# A nanobody against a carboxypeptidase regulatory-like domain, swap by swap

Let's begin with a proline that sits between two glycines in a loop of our target, a carboxypeptidase regulatory-like domain-containing protein from a Planctomycetota bacterium. The site also takes in strands bearing hydrophobic and polar side chains, and a second, acidic loop.

Here is the target: MRSRLAPVASVLAACLLLTGCQRIANVSGTVRVDGKPAKGLIVVFDPQATDAPRGVATTEGDGRYTVRRLGPGAKSGVPIGSYAVKVMADADNPASPKVPASYASGSALSFEVKGGGNTFDIDISNK

And here is the starting binder, a 122-residue nanobody: EVQLLESGGGLVQPGGSLRLSCAASGFPGRTIVMSWVRQAPGKGPEWVSGIFVRGGDTYYADSVKGRFTISRDNSKNTLYLQMNSLRAEDTAVYYCAKYDLDDSSSDLIEYRGQGTLVTVSS

Co-folded model of the target and the binder:
């Protein structure tokens, strides 16, 4: 069986063989607290890979967020890979919704960022 | 205008310690994260550590965890990096970075200083 790489495939294969070459993908979603979209929350994407930058976002009035990576230029998206996800309340905003510790410091949320567009909706329950 | 000034770099032997400082000044804004980024000769930038200004959560790259400690003095608007058990691999220019939220667009805006050189060599 003979395998040939097209010129574009050869460039992608070379990037995958270089350990420092990472594919970036966009991540967005909506945060709801007790069924309602929640504004003013901070969403953190903590990478499992040691070399990947952290992703950070804040939620808008409709609860939507779009992740930017920490690093030069605060560019949109994060590298493909596995992330632990946590949600933090804005302590300086008294109208910020409460976030249970199970979604913050003790979060068990995770998300696998893949090529293309990624949507991760987060539903928080204050029991 | 936001300005970041790093200091505390220098030449140190393996196993030694250094404390980096970053003085931040400028326009008011909602700072979300302050962090340290390093760039070794011939390499791309590498995130080292960060602290969330609200709530105080800290984060570290695996390569420095247990050896480096990030902290912030709110009264002086100064970020610190205590670096212990330094290794040759820690040789780099260390940059302070500040990530602010633009309230009008909800964009995250990065500010970086000029950097301070840390050389770990016998």
């Amino acid at each position: 069986m003979r395998s040939r790489l097209a010129p574009v495939a050869s460039v992608l294969a070379a990037c995958l063989l270089l350990t420092g070459c990472q594919r970036i993908a966009n991540v967005s979603g909506t945060v709801r607290v007790d069924g309602k979209p929640a504004k003013g929350l901070i969403v953190v994407f903590d990478p499992q890979a040691t070399d990947a930058p952290r992703g950070v976002a804040t939620t808008e009035g409709d609860g939507r967020y779009t992740v930017r990576r920490l690093g030069p230029g605060a560019k949109s998206g994060v590298p493909i890979g596995s992330y632990a996800v946590k949600v933090m309340a804005d302590a300086d905003n008294p109208a910020s919704p409460k976030v249970p510790a199970s979604y913050a410091s003790g979060s068990a949320l995770s998300f696998e960022v893949k090529g293309g567009g990624n949507t991760f909706d987060i539903d928080i329950s204050n029991k | 205008e936001v300005q970041l000034l790093e200091s505390g770099g220098g030449l140190v032997q393996p196993g030694g310690s250094l404390r980096l400082s970053c003085a931040a000044s400028g326009f008011p804004g909602r700072t979300i994260v302050m962090s340290w980024v390093r760039q070794a000769p011939g390499k791309g930038p590498e995130w080292v550590s960060g602290i969330f200004v609200r709530g105080g959560d800290t984060y570290y790259a695996d390569s420095v965890k247990g050896r480096f400690t990030i902290s912030r003095d709110n009264s002086k608007n100064t970020l610190y990096l205590q670096m212990n058990s330094l290794r040759a691999e820690d040789t780099a220019v260390y940059y302070c970075a500040k990530y602010d939220l633009d309230d009008s667009s909800s964009d995250l805006i990065e500010y970086r200083g000029q950097g301070t050189l840390v050389t770990v060599s016998s």

Numbering runs sequentially along each chain and follows no antibody scheme. Every structure, and every verdict on a swap's effect on binding, was computed rather than measured. Each variant made one swap in the best design so far.

## 1. R54L in CDR2

Given R54L, the variant was expected to bind about as well as the start, which we kept. The binder's arginine had formed a salt bridge with target D92, whereas leucine lay against target I42 and D90. Elsewhere, target K86 exchanged a hydrogen bond with binder Y59 for a salt bridge with binder D57, and binder W47 left the target's own R54. Gains and losses may have cancelled.

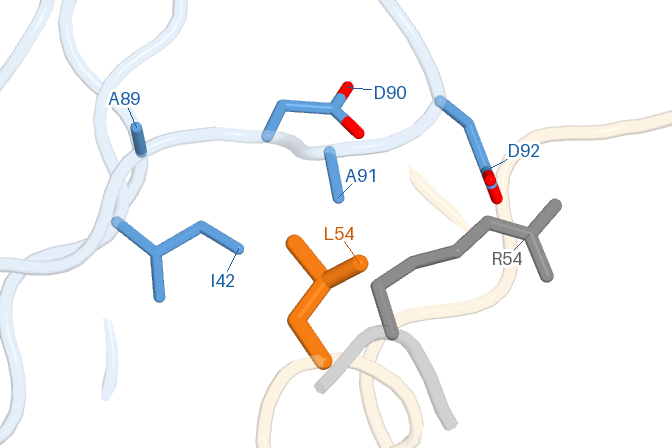
R54L is shown with the old side chain in gray, the new one in orange, and target I42, A89, D90, A91 and D92 in blue. The close-ups each come from a single predicted structure, whose polar contacts are dashed; a bond that most other predictions lack is treated as absent in the text.

## 2. Y99M in CDR3

Binding was evaluated for Y99M, which was predicted to hurt it. The tyrosine had rested on target L70, G71 and A74, in the proline's loop, and hydrogen-bonded to the G71 backbone. The methionine variant could not be placed reliably, perhaps because a flexible chain supplies neither the flat ring nor the donor.

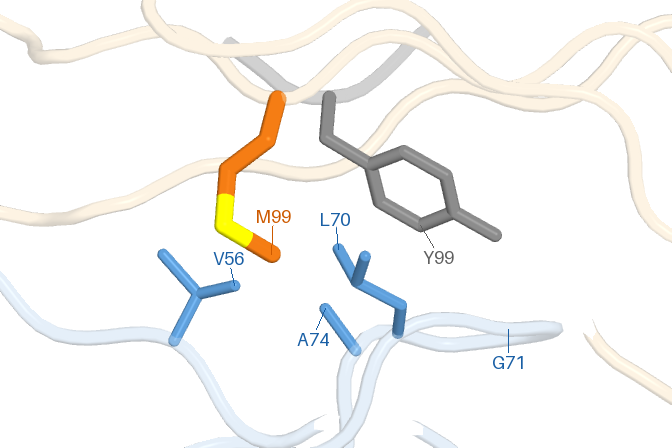
Y99M is shown with target V56, L70, G71 and A74.

## 3. Y99V in CDR3

Next came Y99V, probably a looser binder than the start by prediction. Again no dependable binding arrangement emerged. Valine is short and branched, so it presumably could not cover target L70, G71 and A74 as tyrosine had, and its side chain cannot hydrogen-bond.

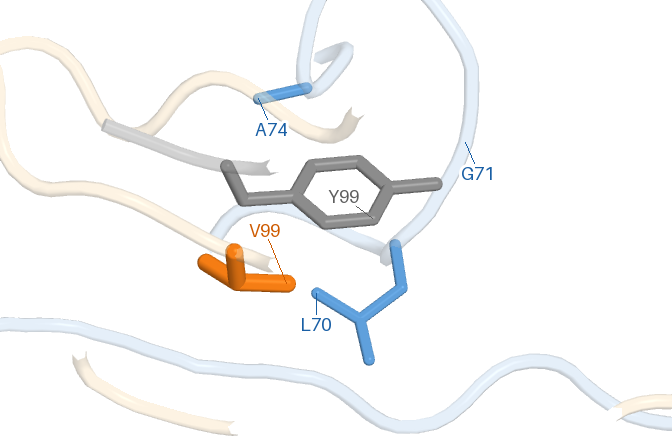
Y99V appears beside target L70, G71 and A74.

## 4. R54S in CDR2

With R54S, the variant was expected to surpass the start, and it became the best design so far. Serine gave up the salt bridge to target D92, but hydrogen-bonded to the backbone of target A89 and A91 and touched D90. Binder R30 also settled against D92. A small polar side chain seemed to suit this acidic loop by reaching its main chain at close range.

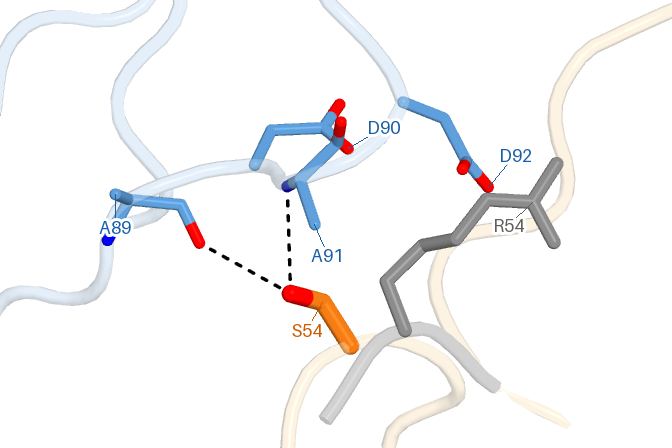
R54S is shown with target A89, D90, A91 and D92.

## 5. R30Y in CDR1

When R30Y was evaluated, predicted binding fell sharply. The arginine had paired with target D90 and leaned on D92, and with tyrosine the complex could not be modelled with confidence. Losing a positive charge beside those aspartates is a plausible cause, though the ring's bulk could also matter.

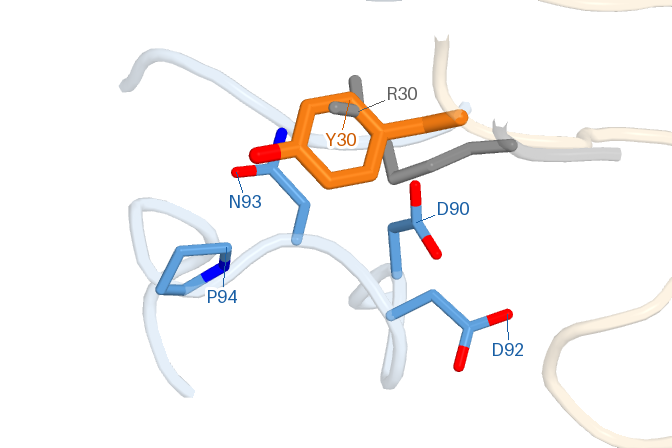
R30Y appears with target D90, D92, N93 and P94.

## 6. Y59F in CDR2

Now consider Y59F, which was computed to be probably tighter than the best design so far and was carried forward. By this stage the tyrosine touched only target R54, while phenylalanine reached target L70 as well. Binder D57 gained a salt bridge with target K86, and binder W47 lost contact with target R54. The hydroxyl had no hydrogen-bond partner on the target, so a purely nonpolar ring may have fitted better beside the leucine.

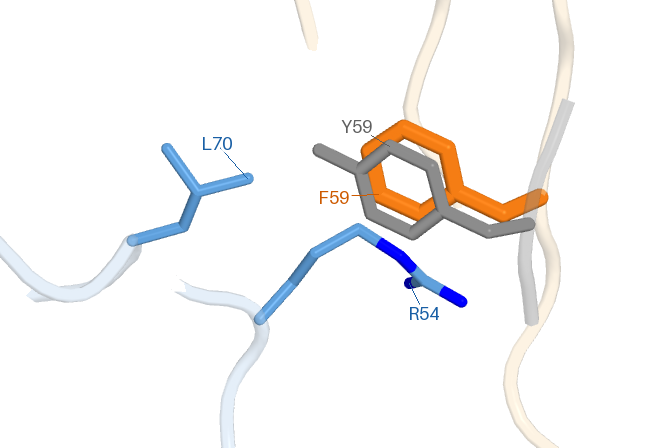
Y59F is shown with target R54 and L70.

## 7. F52V in CDR2

Given F52V, the variant was expected to fall short of the best design so far. Phenylalanine had spanned target V44, R54, V56 and M88, while valine reached just I42 and M88. Binder V33, W47 and D57 found new packing, but the salt bridge to target K86 went, as did contacts with target A74 and N93. Valine was likely too small to cover the hydrophobic face of these strands.

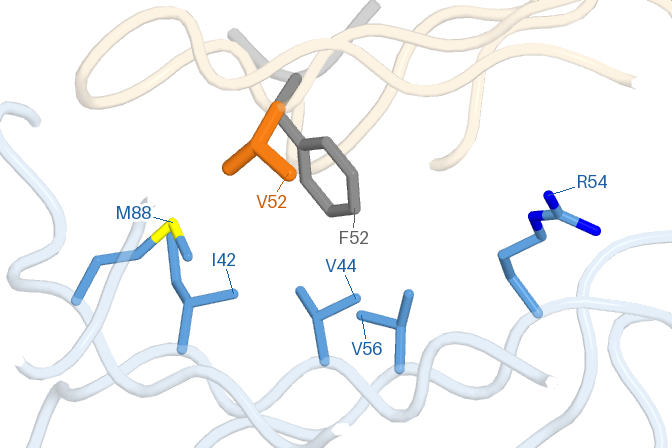
F52V appears among target I42, V44, R54, V56 and M88.

## 8. S106Y in CDR3

Binding was computed for S106Y, which neither helped nor hurt, so serine stayed. Both side chains lay against target E60, and the ring found no further partner. Binder R30 and I32 lost touch with target N93 and T58, respectively, at no evident net cost.

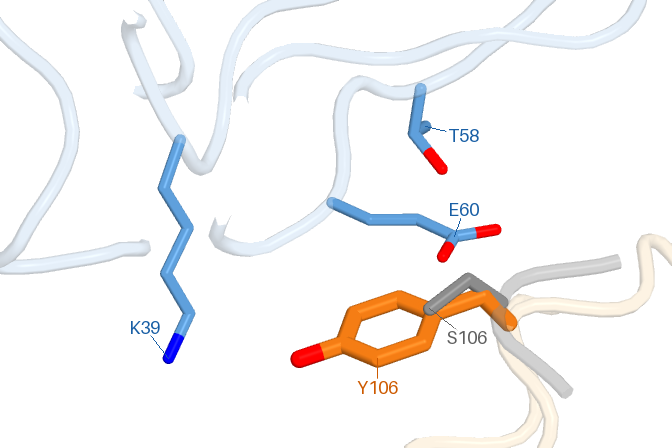
S106Y is shown with target K39, T58 and E60.

## 9. F52W in CDR2

Then came F52W, predicted to be much looser than the best design so far. No trustworthy placement replaced phenylalanine's fit against target V44, R54, V56 and M88. Taken with valine, this suggested a patch that selects for size and shape, with tryptophan too large for it.

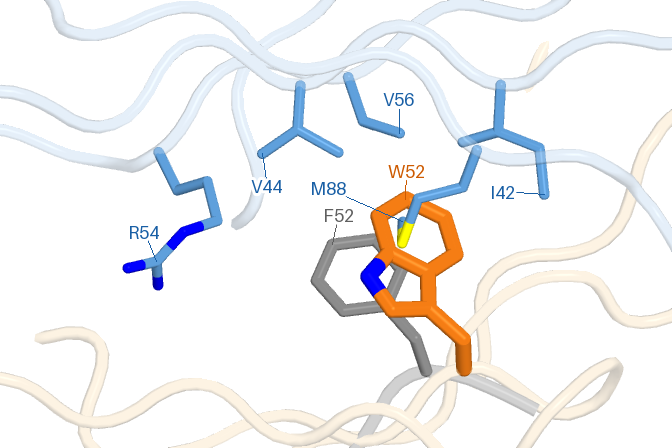
F52W appears with target I42, V44, R54, V56 and M88.

## 10. L108T in CDR3

With L108T, the variant was expected to fall far below the best design so far. Leucine had nestled against target V56 and R68, and the threonine variant's position on the target was uncertain. A shorter, more polar side chain would plausibly make a poor partner for a valine and the hydrocarbon stem of an arginine.

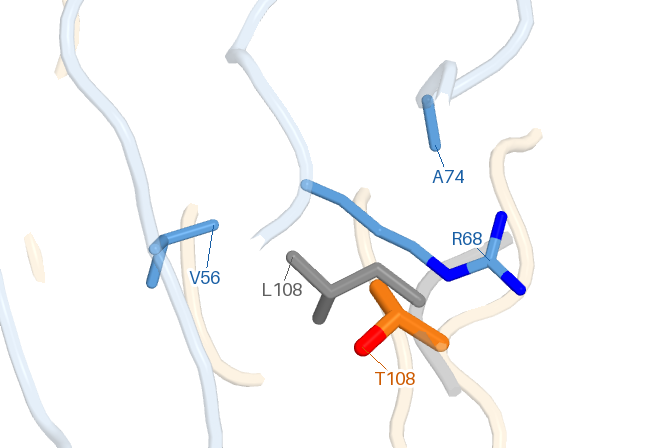
L108T is shown with target V56, R68 and A74.

## 11. L108W in CDR3

Binding was evaluated for L108W, which was predicted to hurt it badly. Tryptophan kept target V56 and R68 and added L70 and A74, so the contacts alone did not explain the loss. The big ring may have crowded a space that leucine fitted. Notice that touching more of the target did not make a better design.

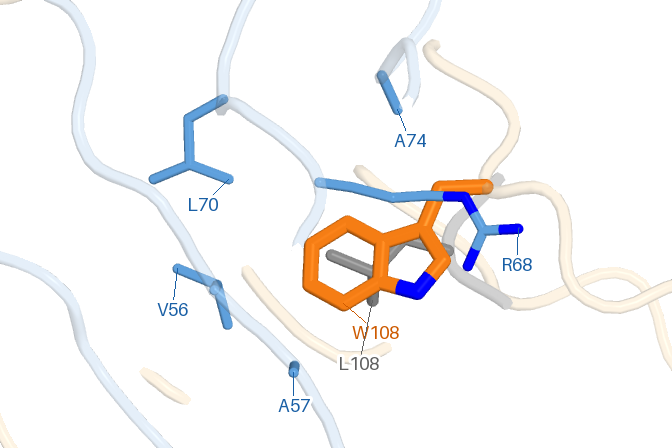
L108W appears among target V56, A57, R68, L70 and A74.

## 12. Y99F in CDR3

Now take Y99F, which was modelled as probably far looser than the best design so far. The ring still lay on target L70, G71 and A74, but without the hydroxyl, the hydrogen bond to the G71 backbone was gone. That pointed to the bond as important. The same swap had been favorable at binder position 59, where the hydroxyl lacked a partner on the target.

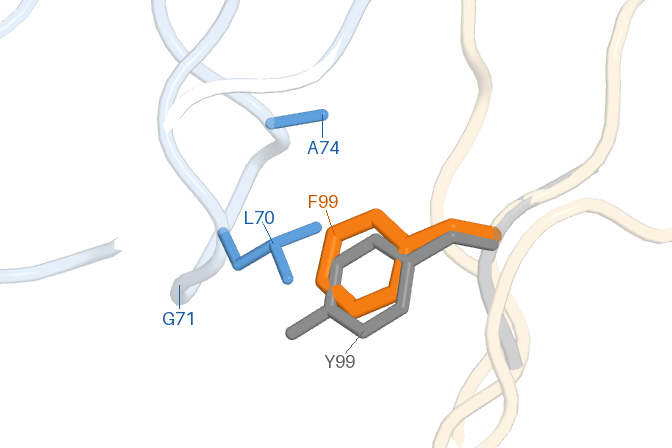
Y99F is shown with target L70, G71 and A74.

## 13. Y99H in CDR3

Given Y99H, the variant was expected to trail the best design so far. Histidine kept the bond to target G71 and the contact with L70, but no longer packed against G71 or A74. Binder W47 picked up G71, while binder E110 lost its hydrogen bond to target G73, and binder R30 and I32 shed contacts. The loop apparently favored tyrosine's packing and donor together, although the contacts did not explain why phenylalanine suffered the largest drop.

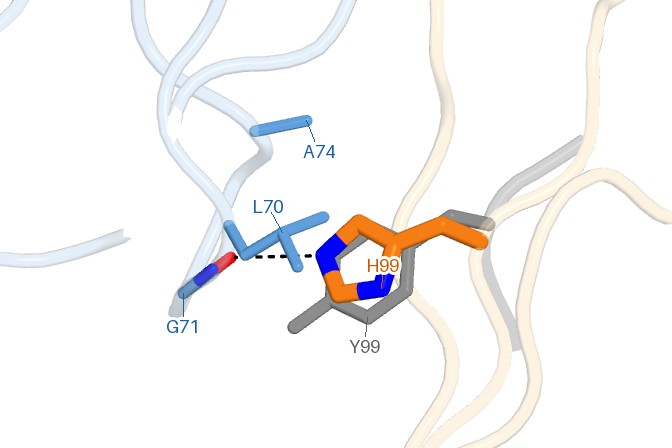
Y99H appears beside target L70, G71 and A74.

## 14. S106N in CDR3

When S106N was evaluated, predicted binding hardly moved, and serine again stayed. Asparagine sat against target E60, just as serine and tyrosine had. With such different side chains faring alike, this position looked tolerant.

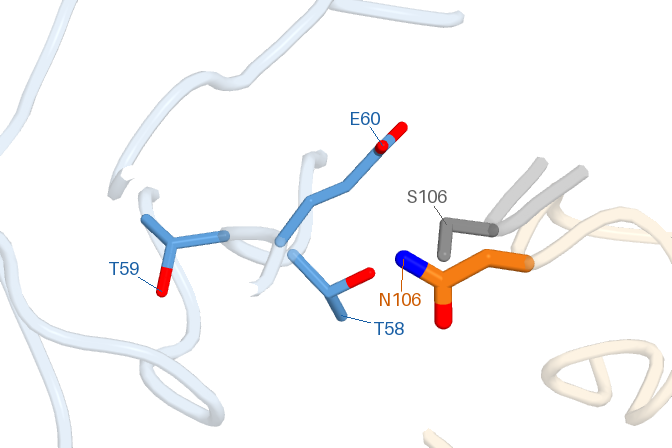
S106N is shown with target T58, T59 and E60.

## 15. L101S in CDR3

We turn to L101S, which was predicted to be tighter than the best design so far and was kept. Leucine had simply leaned on target T58, whereas serine hydrogen-bonded to it. A small polar residue may be a better neighbor for that threonine than a bulky hydrophobic one.

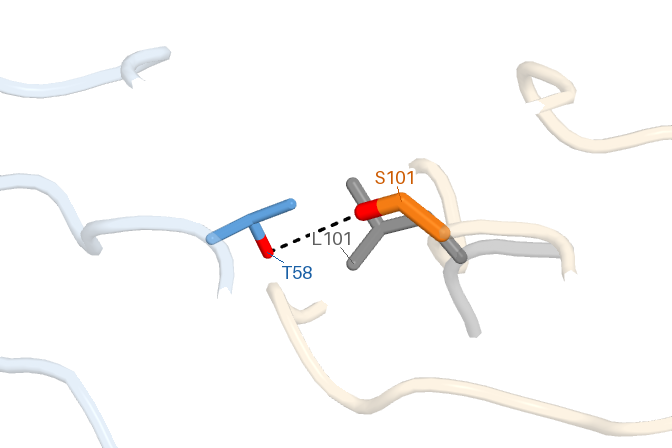
L101S appears next to target T58.

## 16. E110S in CDR3

With E110S, the variant was expected to bind far less well than the best design so far. Glutamate had lain along target P72, our opening proline, and G73, hydrogen-bonding to the G73 backbone. Serine merely touched G73. Binder V37 and P45 came against P72, but binder S101 lost its bond to target T58. Serine probably lacked the reach to accept a hydrogen bond from the loop's backbone.

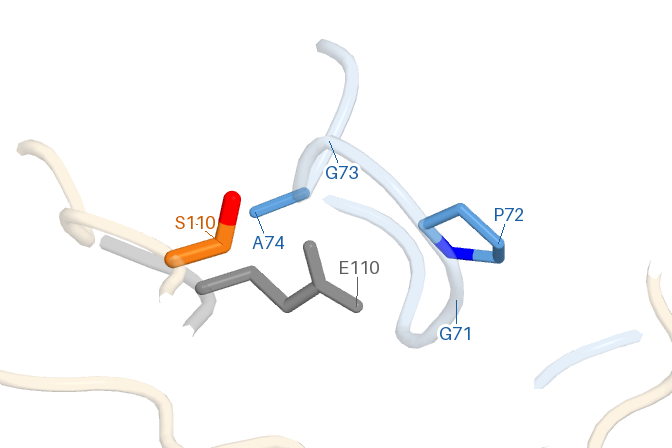
E110S is shown with target G71, P72, G73 and A74.

## 17. S54R in CDR2

Binding was computed for S54R, a return to the starting residue, which weakened it. Arginine formed salt bridges with target D90 and D92, yet the backbone bonds to A89 and A91 vanished, and binder R30 left target N93. Pairing charges on a long, flexible side chain was apparently worth less than serine's close fit, and serine stayed.

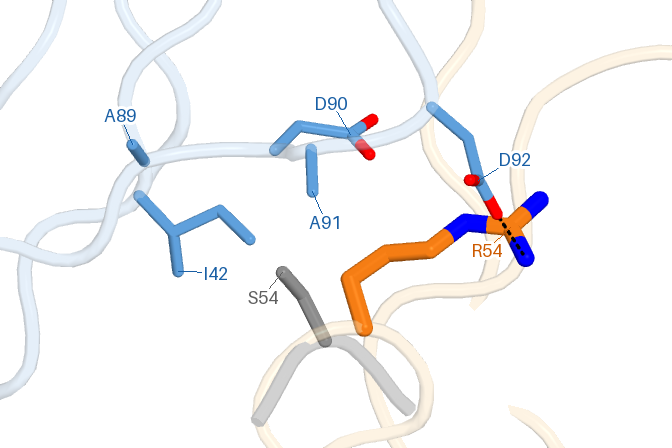
S54R appears with target I42, A89, D90, A91 and D92.

## 18. S101T in CDR3

Consider S101T, which was probably indistinguishable from the best design so far in predicted binding, so serine remained. Threonine only grazed target T58, without the hydrogen bond. The earlier gain here may therefore have owed more to replacing leucine with something small and polar than to that bond.

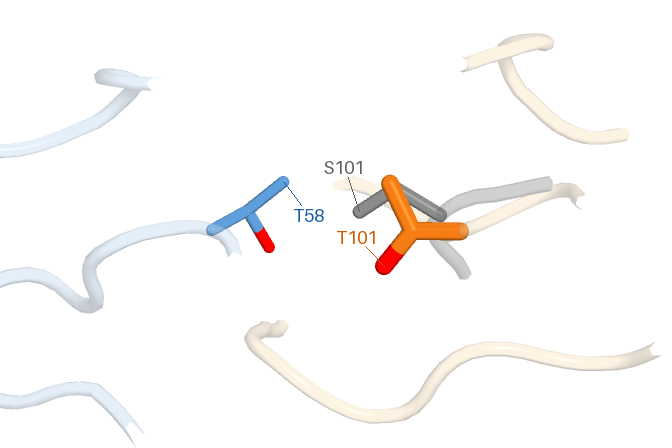
S101T is shown with target T58.

## What this target wants from a binder

The best design overall carried R54S, Y59F and L101S. It was predicted to bind far better than the start, and its interface was modelled with confidence.

Here is its sequence: EVQLLESGGGLVQPGGSLRLSCAASGFPGRTIVMSWVRQAPGKGPEWVSGIFVSGGDTFYADSVKGRFTISRDNSKNTLYLQMNSLRAEDTAVYYCAKYDSDDSSSDLIEYRGQGTLVTVSS

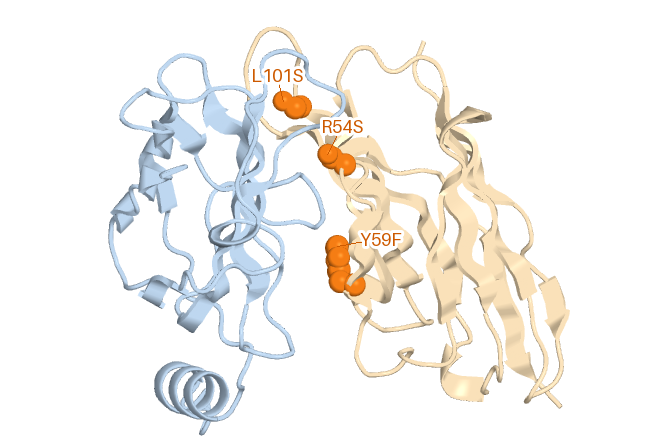
The whole final complex is shown with the target in pale blue, the binder in pale orange, and the side chains changed by R54S, Y59F and L101S as orange spheres.

At the target's loops, the predictions favored side chains that bond to the backbone. Around target P72, that meant a tyrosine at binder position 99 reaching G71 and a glutamate at 110 reaching G73. At the acidic loop, it meant a serine at binder position 54 bonding to target A89 and A91, with binder R30 alongside at target D92.

For packing, the predictions favored hydrophobic residues of matched size: binder F52 over target V44, V56 and M88, binder L108 against target V56 and R68, and binder F59 against target R54 and L70. Binder position 101 did best small and polar, while 106 accepted serine, asparagine or tyrosine.

They argued against shrinking or enlarging binder F52 and L108, replacing Y99 even with phenylalanine, shortening E110 to serine, or trading R30 for tyrosine. They also preferred serine to arginine at binder position 54, however inviting the nearby aspartates looked.